The binder covers a face of small ribosomal subunit protein bS6, from Desulfobulbaceae, where strands and adjoining loops present hydrophobic and aromatic side chains among charged ones. The binder is a nanobody, numbered sequentially along its chain.

Target sequence: MRNYESVIIVRPSAGSEAELTGVIDKYSGVITAHEGEIGGVDRWGLKKLAYPISKETQGVYLLFRYTTSPDGIKELERLLRIDDRILKFLTVKLTGEEAPFTPSEDEGGNGDEEAAGDEAEGNDNNEDNGEDNA

Starting nanobody: QVQLQESGGGLVQPGGSLRLSCAASGSTENIYKTGWYRQAPGKQREQVATIYIFDPLDYADSVKGRFTISRDNAKNTVYLQMNSLKPEDTAVYYCNARTYDDDRTAYNSWGQGTQVTVSS

The two are predicted to dock like this:
Amino acid sequence: MRNYESVIIVRPSAGSEAELTGVIDKYSGVITAHEGEIGGVDRWGLKKLAYPISKETQGVYLLFRYTTSPDGIKELERLLRIDDRILKFLTVKLTGEEAPFTPSEDEGGNGDEEAAGDEAEGNDNNEDNGEDNA
Amino acid sequence: QVQLQESGGGLVQPGGSLRLSCAASGSTENIYKTGWYRQAPGKQREQVATIYIFDPLDYADSVKGRFTISRDNAKNTVYLQMNSLKPEDTAVYYCNARTYDDDRTAYNSWGQGTQVTVSS
Repeated sequence: MRNYESVIIVRPSAGSEAELTGVIDKYSGVITAHEGEIGGVDRWGLKKLAYPISKETQGVYLLFRYTTSPDGIKELERLLRIDDRILKFLTVKLTGEEAPFTPSEDEGGNGDEEAAGDEAEGNDNNEDNGEDNA
Repeated sequence: QVQLQESGGGLVQPGGSLRLSCAASGSTENIYKTGWYRQAPGKQREQVATIYIFDPLDYADSVKGRFTISRDNAKNTVYLQMNSLKPEDTAVYYCNARTYDDDRTAYNSWGQGTQVTVSS
């Protein structure tokens, strides 16, 4: 299991509270179906884009912070590519080189020690980071 | 690998203004998040303002309306305009850039920091 973050930009017309909840639920479900765990989802709201994407000048931003398997990433991105509510996305693997970065404090201490897998050495050890006091 | 150099810090009176600059060099094409963080003595480093890929902006609540982040892509430089400065803004300000490699692994680059001091 590895730590990831995904920036996901949703079309403004799909940006209502109910529709965003549906997007969040769908993709959170994909993550958890692949042995993942959601650390948090930030809703950044409607933002102007620096340039149009698919003729949209604005987008609704979501930031997902989560763990999942490599297969979970493949399926997540496959579904994001075909979902017409999604303007753009970027997923990156986090190495944990720096202190957990969260403006609101509750993401700290996740060192992915609670997941089942233990393929990376170092400070991860739950089913995804549970080798220390986790 | 990206190298970052901050400038523009200094001593300023309350209510004053400063403009911080962060010049990036090296492999800048895969930056997906860049911005400013600060660390006051005895405090944890905190986000101040960031620009994410496709140019959305995110500000800490304590600086909204007073600070503005901007980017000059031709110069690979990110700016932080700080207005209406308060003593609680006193801190070392760090520039950060987060990039990803071909395997989508995130990599952080940090500047060495620039001191901002707000006092009478």

All structures and outcomes here are computed predictions, and real binding may differ. Each variant is made from, and compared with, the template: the best design so far.

## Asp58 to Glu

Q: The binder's Asp58, in CDR2, has no stable target contact. What does lengthening it to Glu do?

A: The variant matches the template in silico. Glu58 hydrogen bonds to target Trp44, but the new bond brings no net gain.

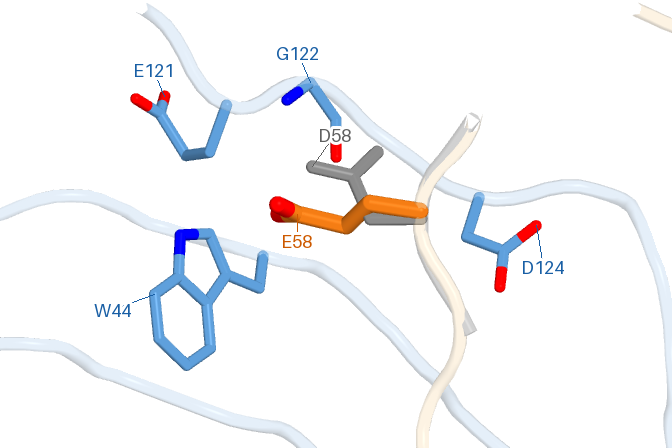
Asp58 to Glu near target Trp44, with the old binder overlaid on the new pose (old side chain gray, new orange, target residues blue). Only one of the repeated predictions is pictured each time, with dashes for its possible hydrogen bonds; the text follows the consensus of the predictions, so the two can differ.

## Tyr32 to Arg

Q: In CDR1, Tyr32 hydrogen bonds to target Glu5 and rests against target Leu90 and Val92. How does Arg fare here?

A: It underperforms by a wide margin in silico, with no reliable binding pose. Arg could complement the acid, but probably cannot replace the ring on the hydrophobic pair.

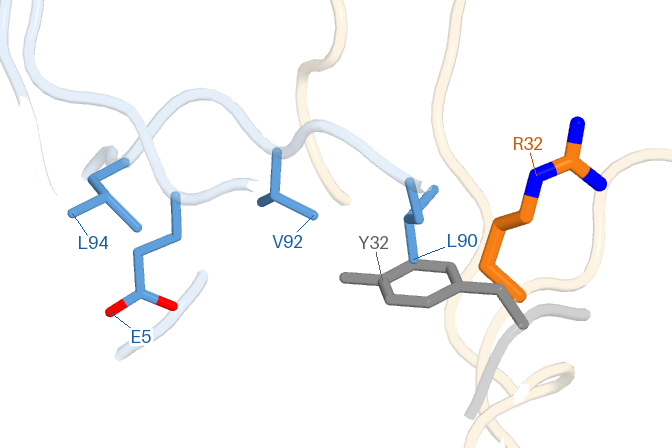
Tyr32 to Arg, with target Glu5, Leu90 and Val92.

## Leu57 to Glu and Arg98 to Asn

Q: Binder Leu57 grazes target Lys47, while Arg98 in CDR3 forms salt bridges with target Glu5 and Glu98. What follows from mutating them to Glu and Asn?

A: Performance in silico holds level. Neither new residue keeps a steady contact, but binder Lys33 now pairs with target Glu5, possibly offsetting the lost bridges.

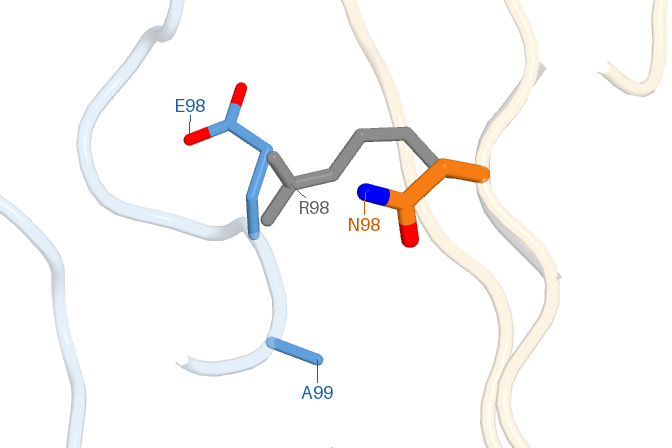
Arg98 to Asn near target Glu98 and Ala99, with the old binder overlaid.

## Asp55 to Tyr and Asn108 to Lys

Q: Asp55 in CDR2 lies against target Ala50, and Asn108 in CDR3 brushes target Glu98. What do Tyr55 and Lys108 change?

A: The pair ties with the template in silico. Lys108 settles against target Glu98, while Tyr55 only skims target Lys48. Binder Arg98 loses its bridge to target Glu5, so gains and losses may cancel.

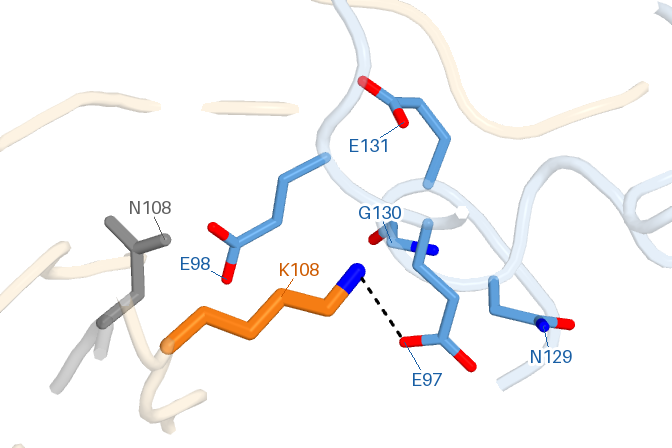
Asn108 to Lys, with target Glu97 and Glu98.

## Phe54 to Trp

Q: Phe54 in CDR2 sits against target Ile9 and Lys88. What happens with the larger ring of Trp?

A: This variant outperforms in silico and becomes the template. Trp54 keeps both contacts and reaches target Phe89, and its backbone hydrogen bonds to target Ala50 and Tyr61. The broader ring probably fills this site more fully.

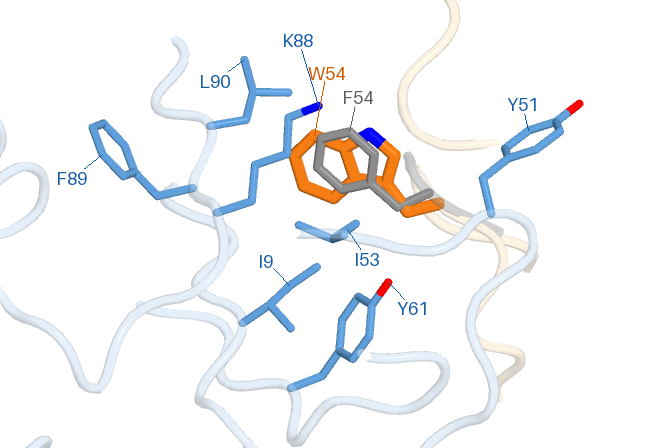
Phe54 to Trp, with target Ile9, Tyr61, Lys88 and Phe89.

## Asp58 to Lys

Q: Binder Asp58 now lightly touches target Trp44. Does reversing its charge with Lys matter?

A: The variant performs about the same in silico. Lys58 makes the same glancing contact, suggesting that charge counts for little here.

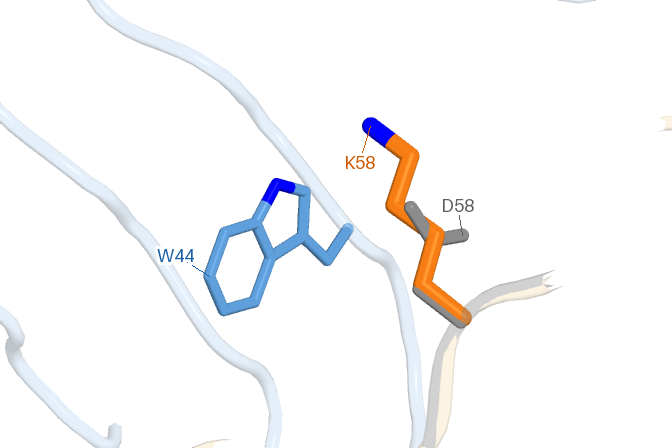
Asp58 to Lys beside target Trp44, with the old binder overlaid.

## Leu57 to Thr

Q: The backbone of binder Leu57 hydrogen bonds to target Lys47. How does the smaller, polar Thr compare?

A: It is on a par in silico. The bond fades to a light touch, while binder Tyr32 gains packing against target Glu5 and Val7, perhaps an even trade.

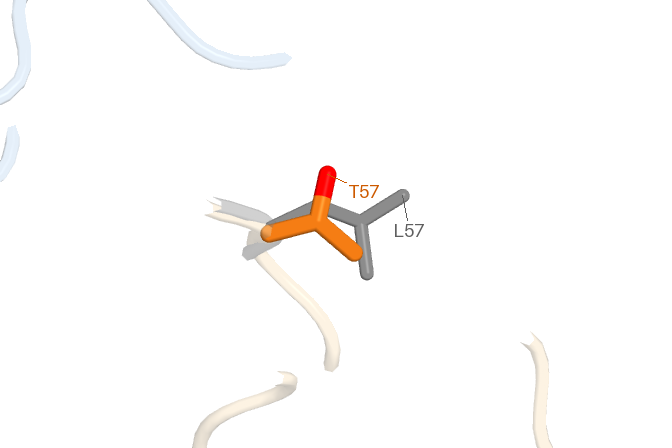
Leu57 to Thr, with the old binder overlaid and no target residue near enough to draw.

## Pro56 to Glu

Q: Pro56 in CDR2 nestles against target Lys47 and Tyr61. What does Glu do there?

A: The mutation underperforms severely in silico, leaving the binder's placement uncertain. Despite the nearby lysine, a long acidic side chain may be hard to fit where the loop meets the target's aromatic ring.

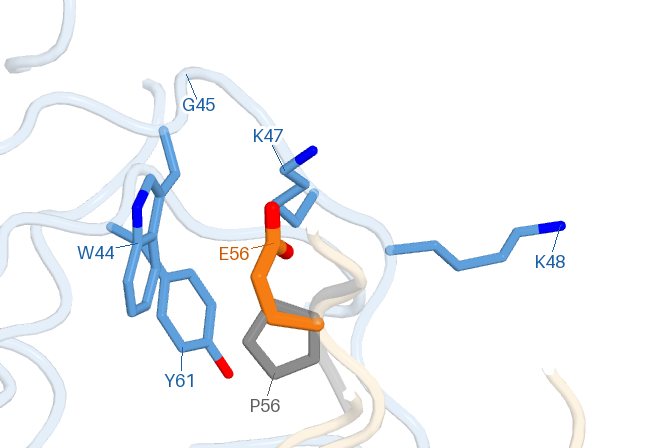
Pro56 to Glu laid onto the earlier pose, with target Trp44, Lys47 and Tyr61.

## Ile53 to Asn

Q: The binder's Ile53, in CDR2, hydrogen bonds through its backbone to target Tyr61. What is the effect of Asn?

A: In silico, the variant underperforms heavily, and no dependable pose emerges. A backbone contact does not explain this; Ile may shape the loop or shield nearby hydrophobic surface.

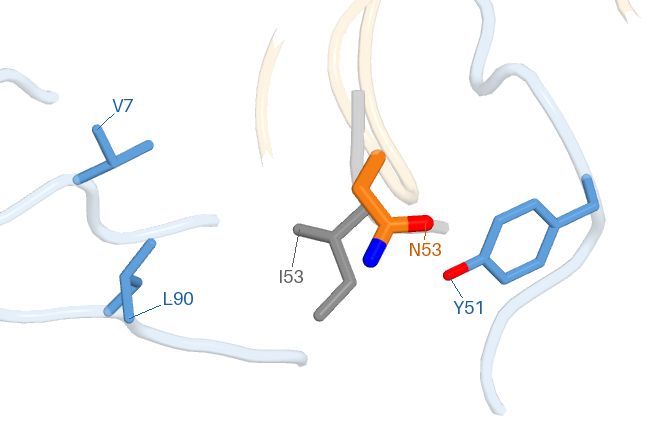
Binder Ile53 to Asn, with target Val7, Tyr51 and Leu90.

## Asp55 to Gly

Q: Binder Asp55 still rests on target Ala50. What if Gly removes the side chain?

A: The result outperforms in silico and is the new template. Gly55 only brushes target Lys48 and Ala50, so added contact is not the explanation. Since Tyr also removed the charge, in a paired mutation without gain, backbone freedom is the likelier reason.

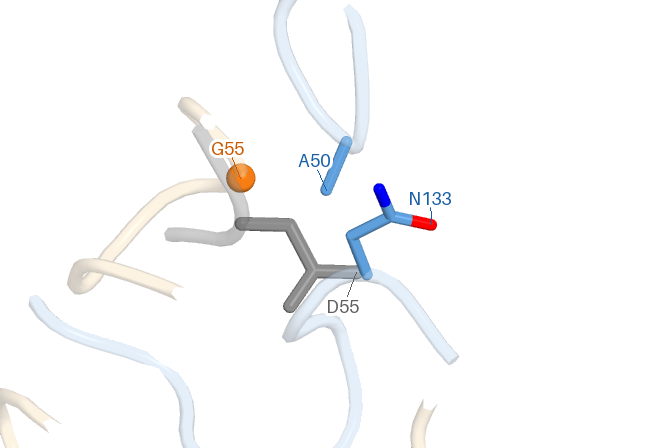
Asp55 to Gly near target Ala50, with the old binder overlaid.

## Tyr100 to Asp

Q: Tyr100 in CDR3 covers target Leu90 and Val92. How does Asp perform in its place?

A: It underperforms greatly in silico, and the complex cannot be modelled with confidence. As with Arg at binder position 32, a charge seems a poor substitute for a ring over this nonpolar patch.

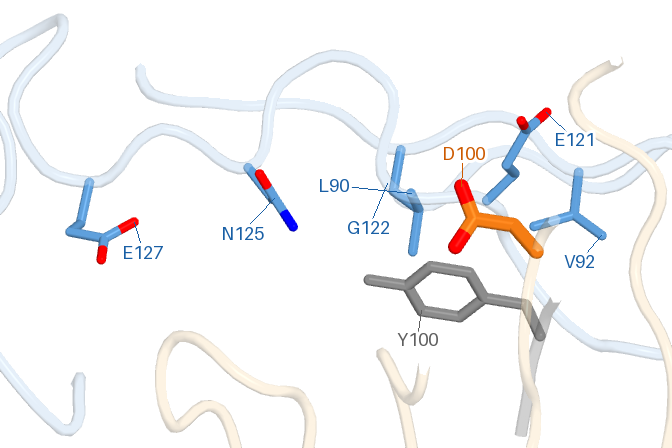
Tyr100 to Asp, with target Leu90 and Val92.

## Pro56 to Gly and Asp58 to Lys

Q: Binder Pro56 contacts target Lys47 and Tyr61, while Asp58 has no steady partner. What comes of combining Gly56 with Lys58?

A: Together they outperform in silico, and both enter the template. The Gly56 backbone hydrogen bonds to target Tyr61, Lys58 lies against target Trp44, and binder Tyr52 reaches target Leu63. Added flexibility may let the loop reseat. Lys58 alone was neutral on an earlier template, but Gly56 is untested alone, so the credit cannot be divided.

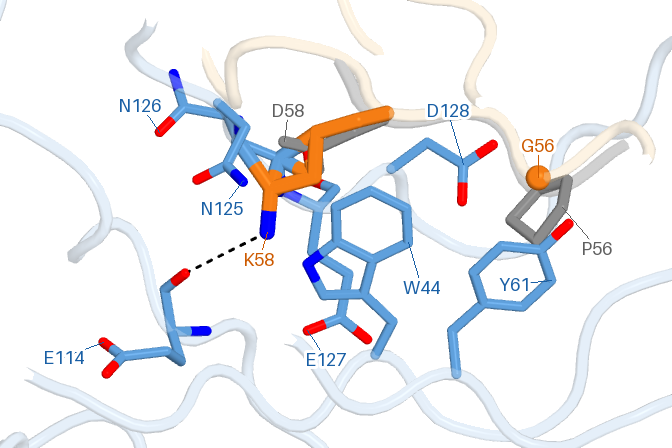
Pro56 to Gly and Asp58 to Lys near target Trp44 and Tyr61, with the old binder overlaid.

## Tyr52 to Leu

Q: Tyr52 in CDR2 leans on target Trp44 and Leu63. What does exchanging its ring for Leu do?

A: Leu outperforms Tyr in silico and is carried forward. It keeps both contacts and adds target Tyr61, while binder Thr50 meets target Trp44. A compact, branched side chain probably fits better among these bulky residues.

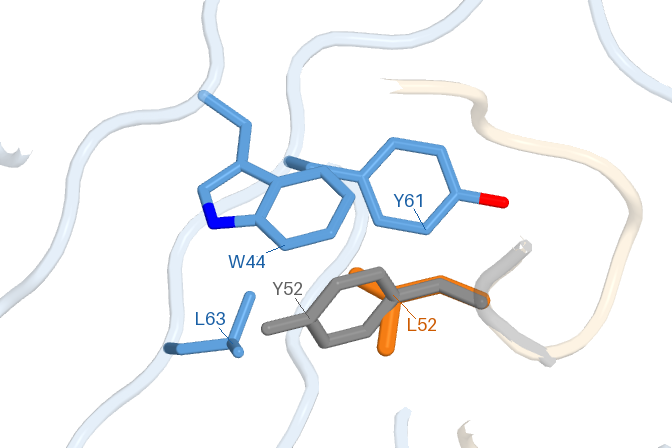
Tyr52 to Leu among target Trp44, Tyr61 and Leu63, with the old binder overlaid.

## Leu57 to Thr and Tyr59 to Asn

Q: In CDR2, Leu57 makes a backbone hydrogen bond to target Lys47, and Tyr59 has no lasting contact. How do Thr57 and Asn59 fare together?

A: The variant outperforms in silico, and the template takes both mutations. Thr57 keeps the bond and Asn59 has no steady partner. Elsewhere, binder Lys33 forms a salt bridge with target Glu5, and Trp54 hydrogen bonds to target Tyr51. The benefit may come from the shifted pose; Thr57 alone was neutral earlier, and neither mutation can be singled out.

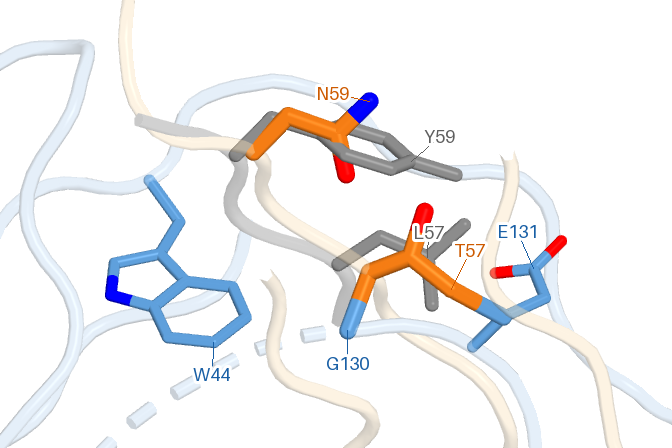
Leu57 to Thr and Tyr59 to Asn near target Trp44, with the old binder overlaid.

## Arg104 to Met

Q: Arg104 in CDR3 forms a salt bridge with target Glu77, touches target Leu90, and hydrogen bonds to the target backbone at Thr91 and Lys93. What happens with Met?

A: The variant keeps pace with the template in silico. Only the bond between the two backbones, at target Lys93, survives, suggesting that the main chain matters more here than the charge. The template retains Arg.

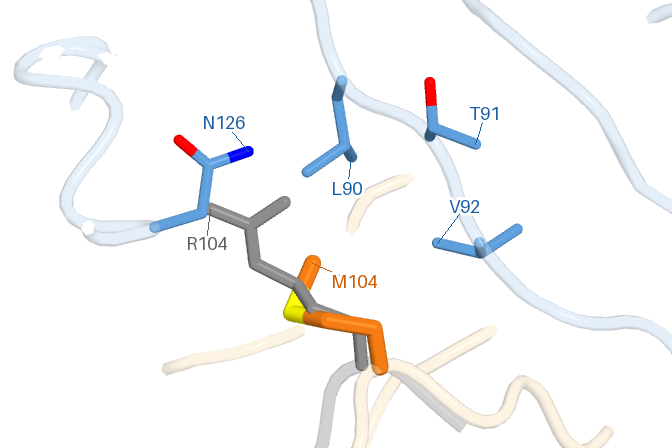
Arg104 to Met near target Leu90, Thr91 and Val92, with the old binder overlaid.

## Ile51 to Val

Q: Ile51 in CDR2 makes no consistent target contact. What does trimming it to Val do?

A: Little changes in silico. Val51 also lacks a steady contact and probably serves the fold much as Ile does.

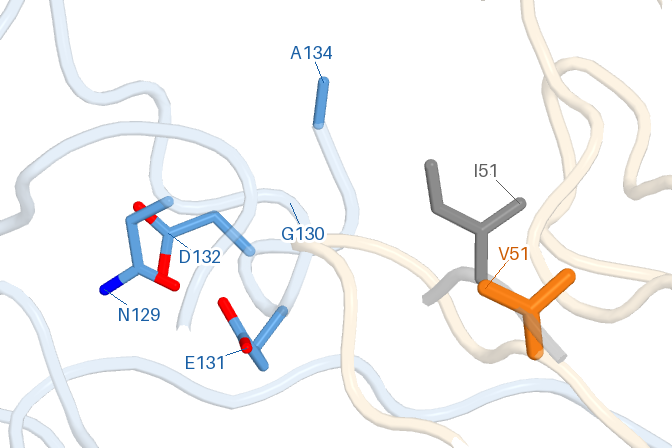
Ile51 to Val, with target Asn129, Gly130 and Glu131.

## Leu52 to Trp and Asp103 to Tyr

Q: Binder Leu52 touches target Trp44, Tyr61 and Leu63, and the backbone of Asp103 in CDR3 hydrogen bonds to target Lys93. How do Trp52 and Tyr103 compare?

A: They underperform in silico. Tyr103 keeps the backbone bond, while Trp52 trades target Tyr61 for Val7. Excess bulk at 52 would fit Leu's advantage over Tyr, though either mutation could be responsible.

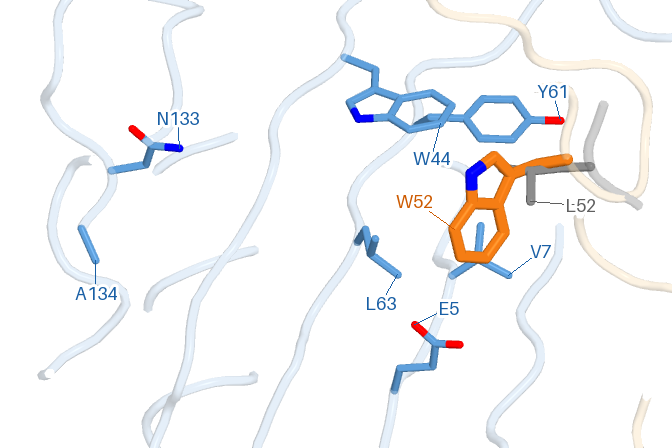
Leu52 to Trp, with target Val7, Trp44, Tyr61 and Leu63.

## Trp54 to Phe

Q: Binder Trp54 now contacts the target's Ile9, Tyr51, Ile53, Lys88, Phe89 and Leu90. What does returning to Phe do in the remodelled loop?

A: The reversion underperforms in silico. Phe54 keeps the backbone bonds but loses the hydrogen bond to target Tyr51 and the packing against target Ile53, Phe89 and Leu90. Both the size of the indole and its hydrogen bond donor appear useful.

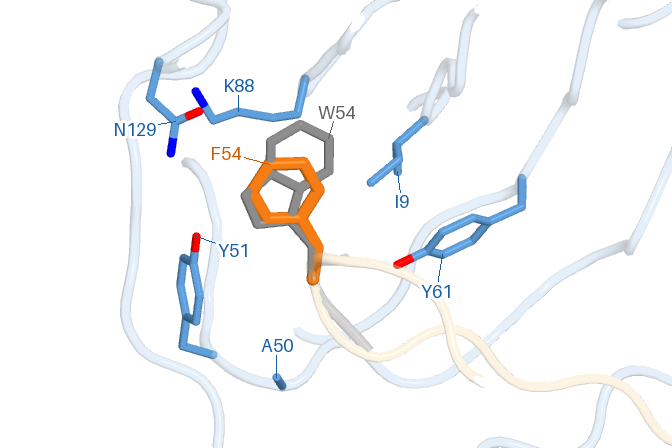
Trp54 to Phe near target Ile9, Tyr51 and Lys88, with the old binder overlaid.

## The resulting design

The best design carries Tyr52 to Leu, Phe54 to Trp, Asp55 to Gly, Pro56 to Gly, Leu57 to Thr, Asp58 to Lys and Tyr59 to Asn, all in CDR2. It far outperforms the start in silico, and its interface is confidently predicted.

Final sequence: QVQLQESGGGLVQPGGSLRLSCAASGSTENIYKTGWYRQAPGKQREQVATILIWGGTKNADSVKGRFTISRDNAKNTVYLQMNSLKPEDTAVYYCNARTYDDDRTAYNSWGQGTQVTVSS

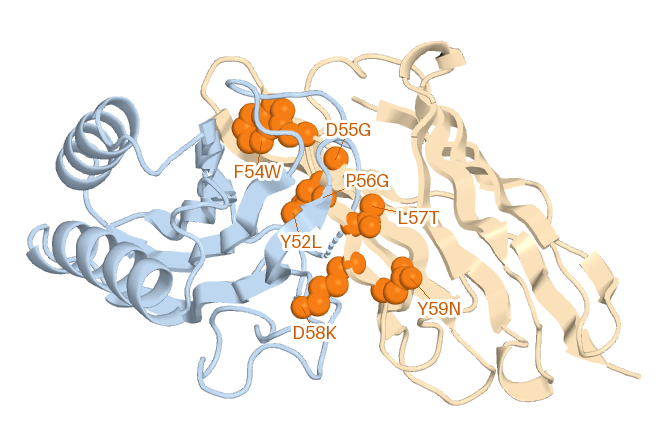
The final complex, with the target pale blue, the binder pale orange and the mutated side chains as orange spheres.

## What this target wants

The predictions favor well-fitted hydrophobic side chains. Binder Trp54 fills the site around target Ile9, Tyr51 and Phe89, and a compact Leu52 suits target Trp44, Tyr61 and Leu63. Binder Tyr32 and Tyr100 cover target Leu90 and Val92.

They also favor keeping binder Ile53, and a loop with Gly55 and Gly56 whose backbone bonds to target Tyr61. The CDR3 backbone pairs with target Lys93, and binder Lys33 and Arg98 meet target Glu5, although individual salt bridges appear replaceable. Binder Thr57, Lys58 and Asn59 are supported only as parts of combinations.

The predictions argue against charged replacements for the binder's tyrosines at 32 and 100, Asn at 53, Glu at 56, a smaller ring at 54 and, less certainly, a bulky ring at 52.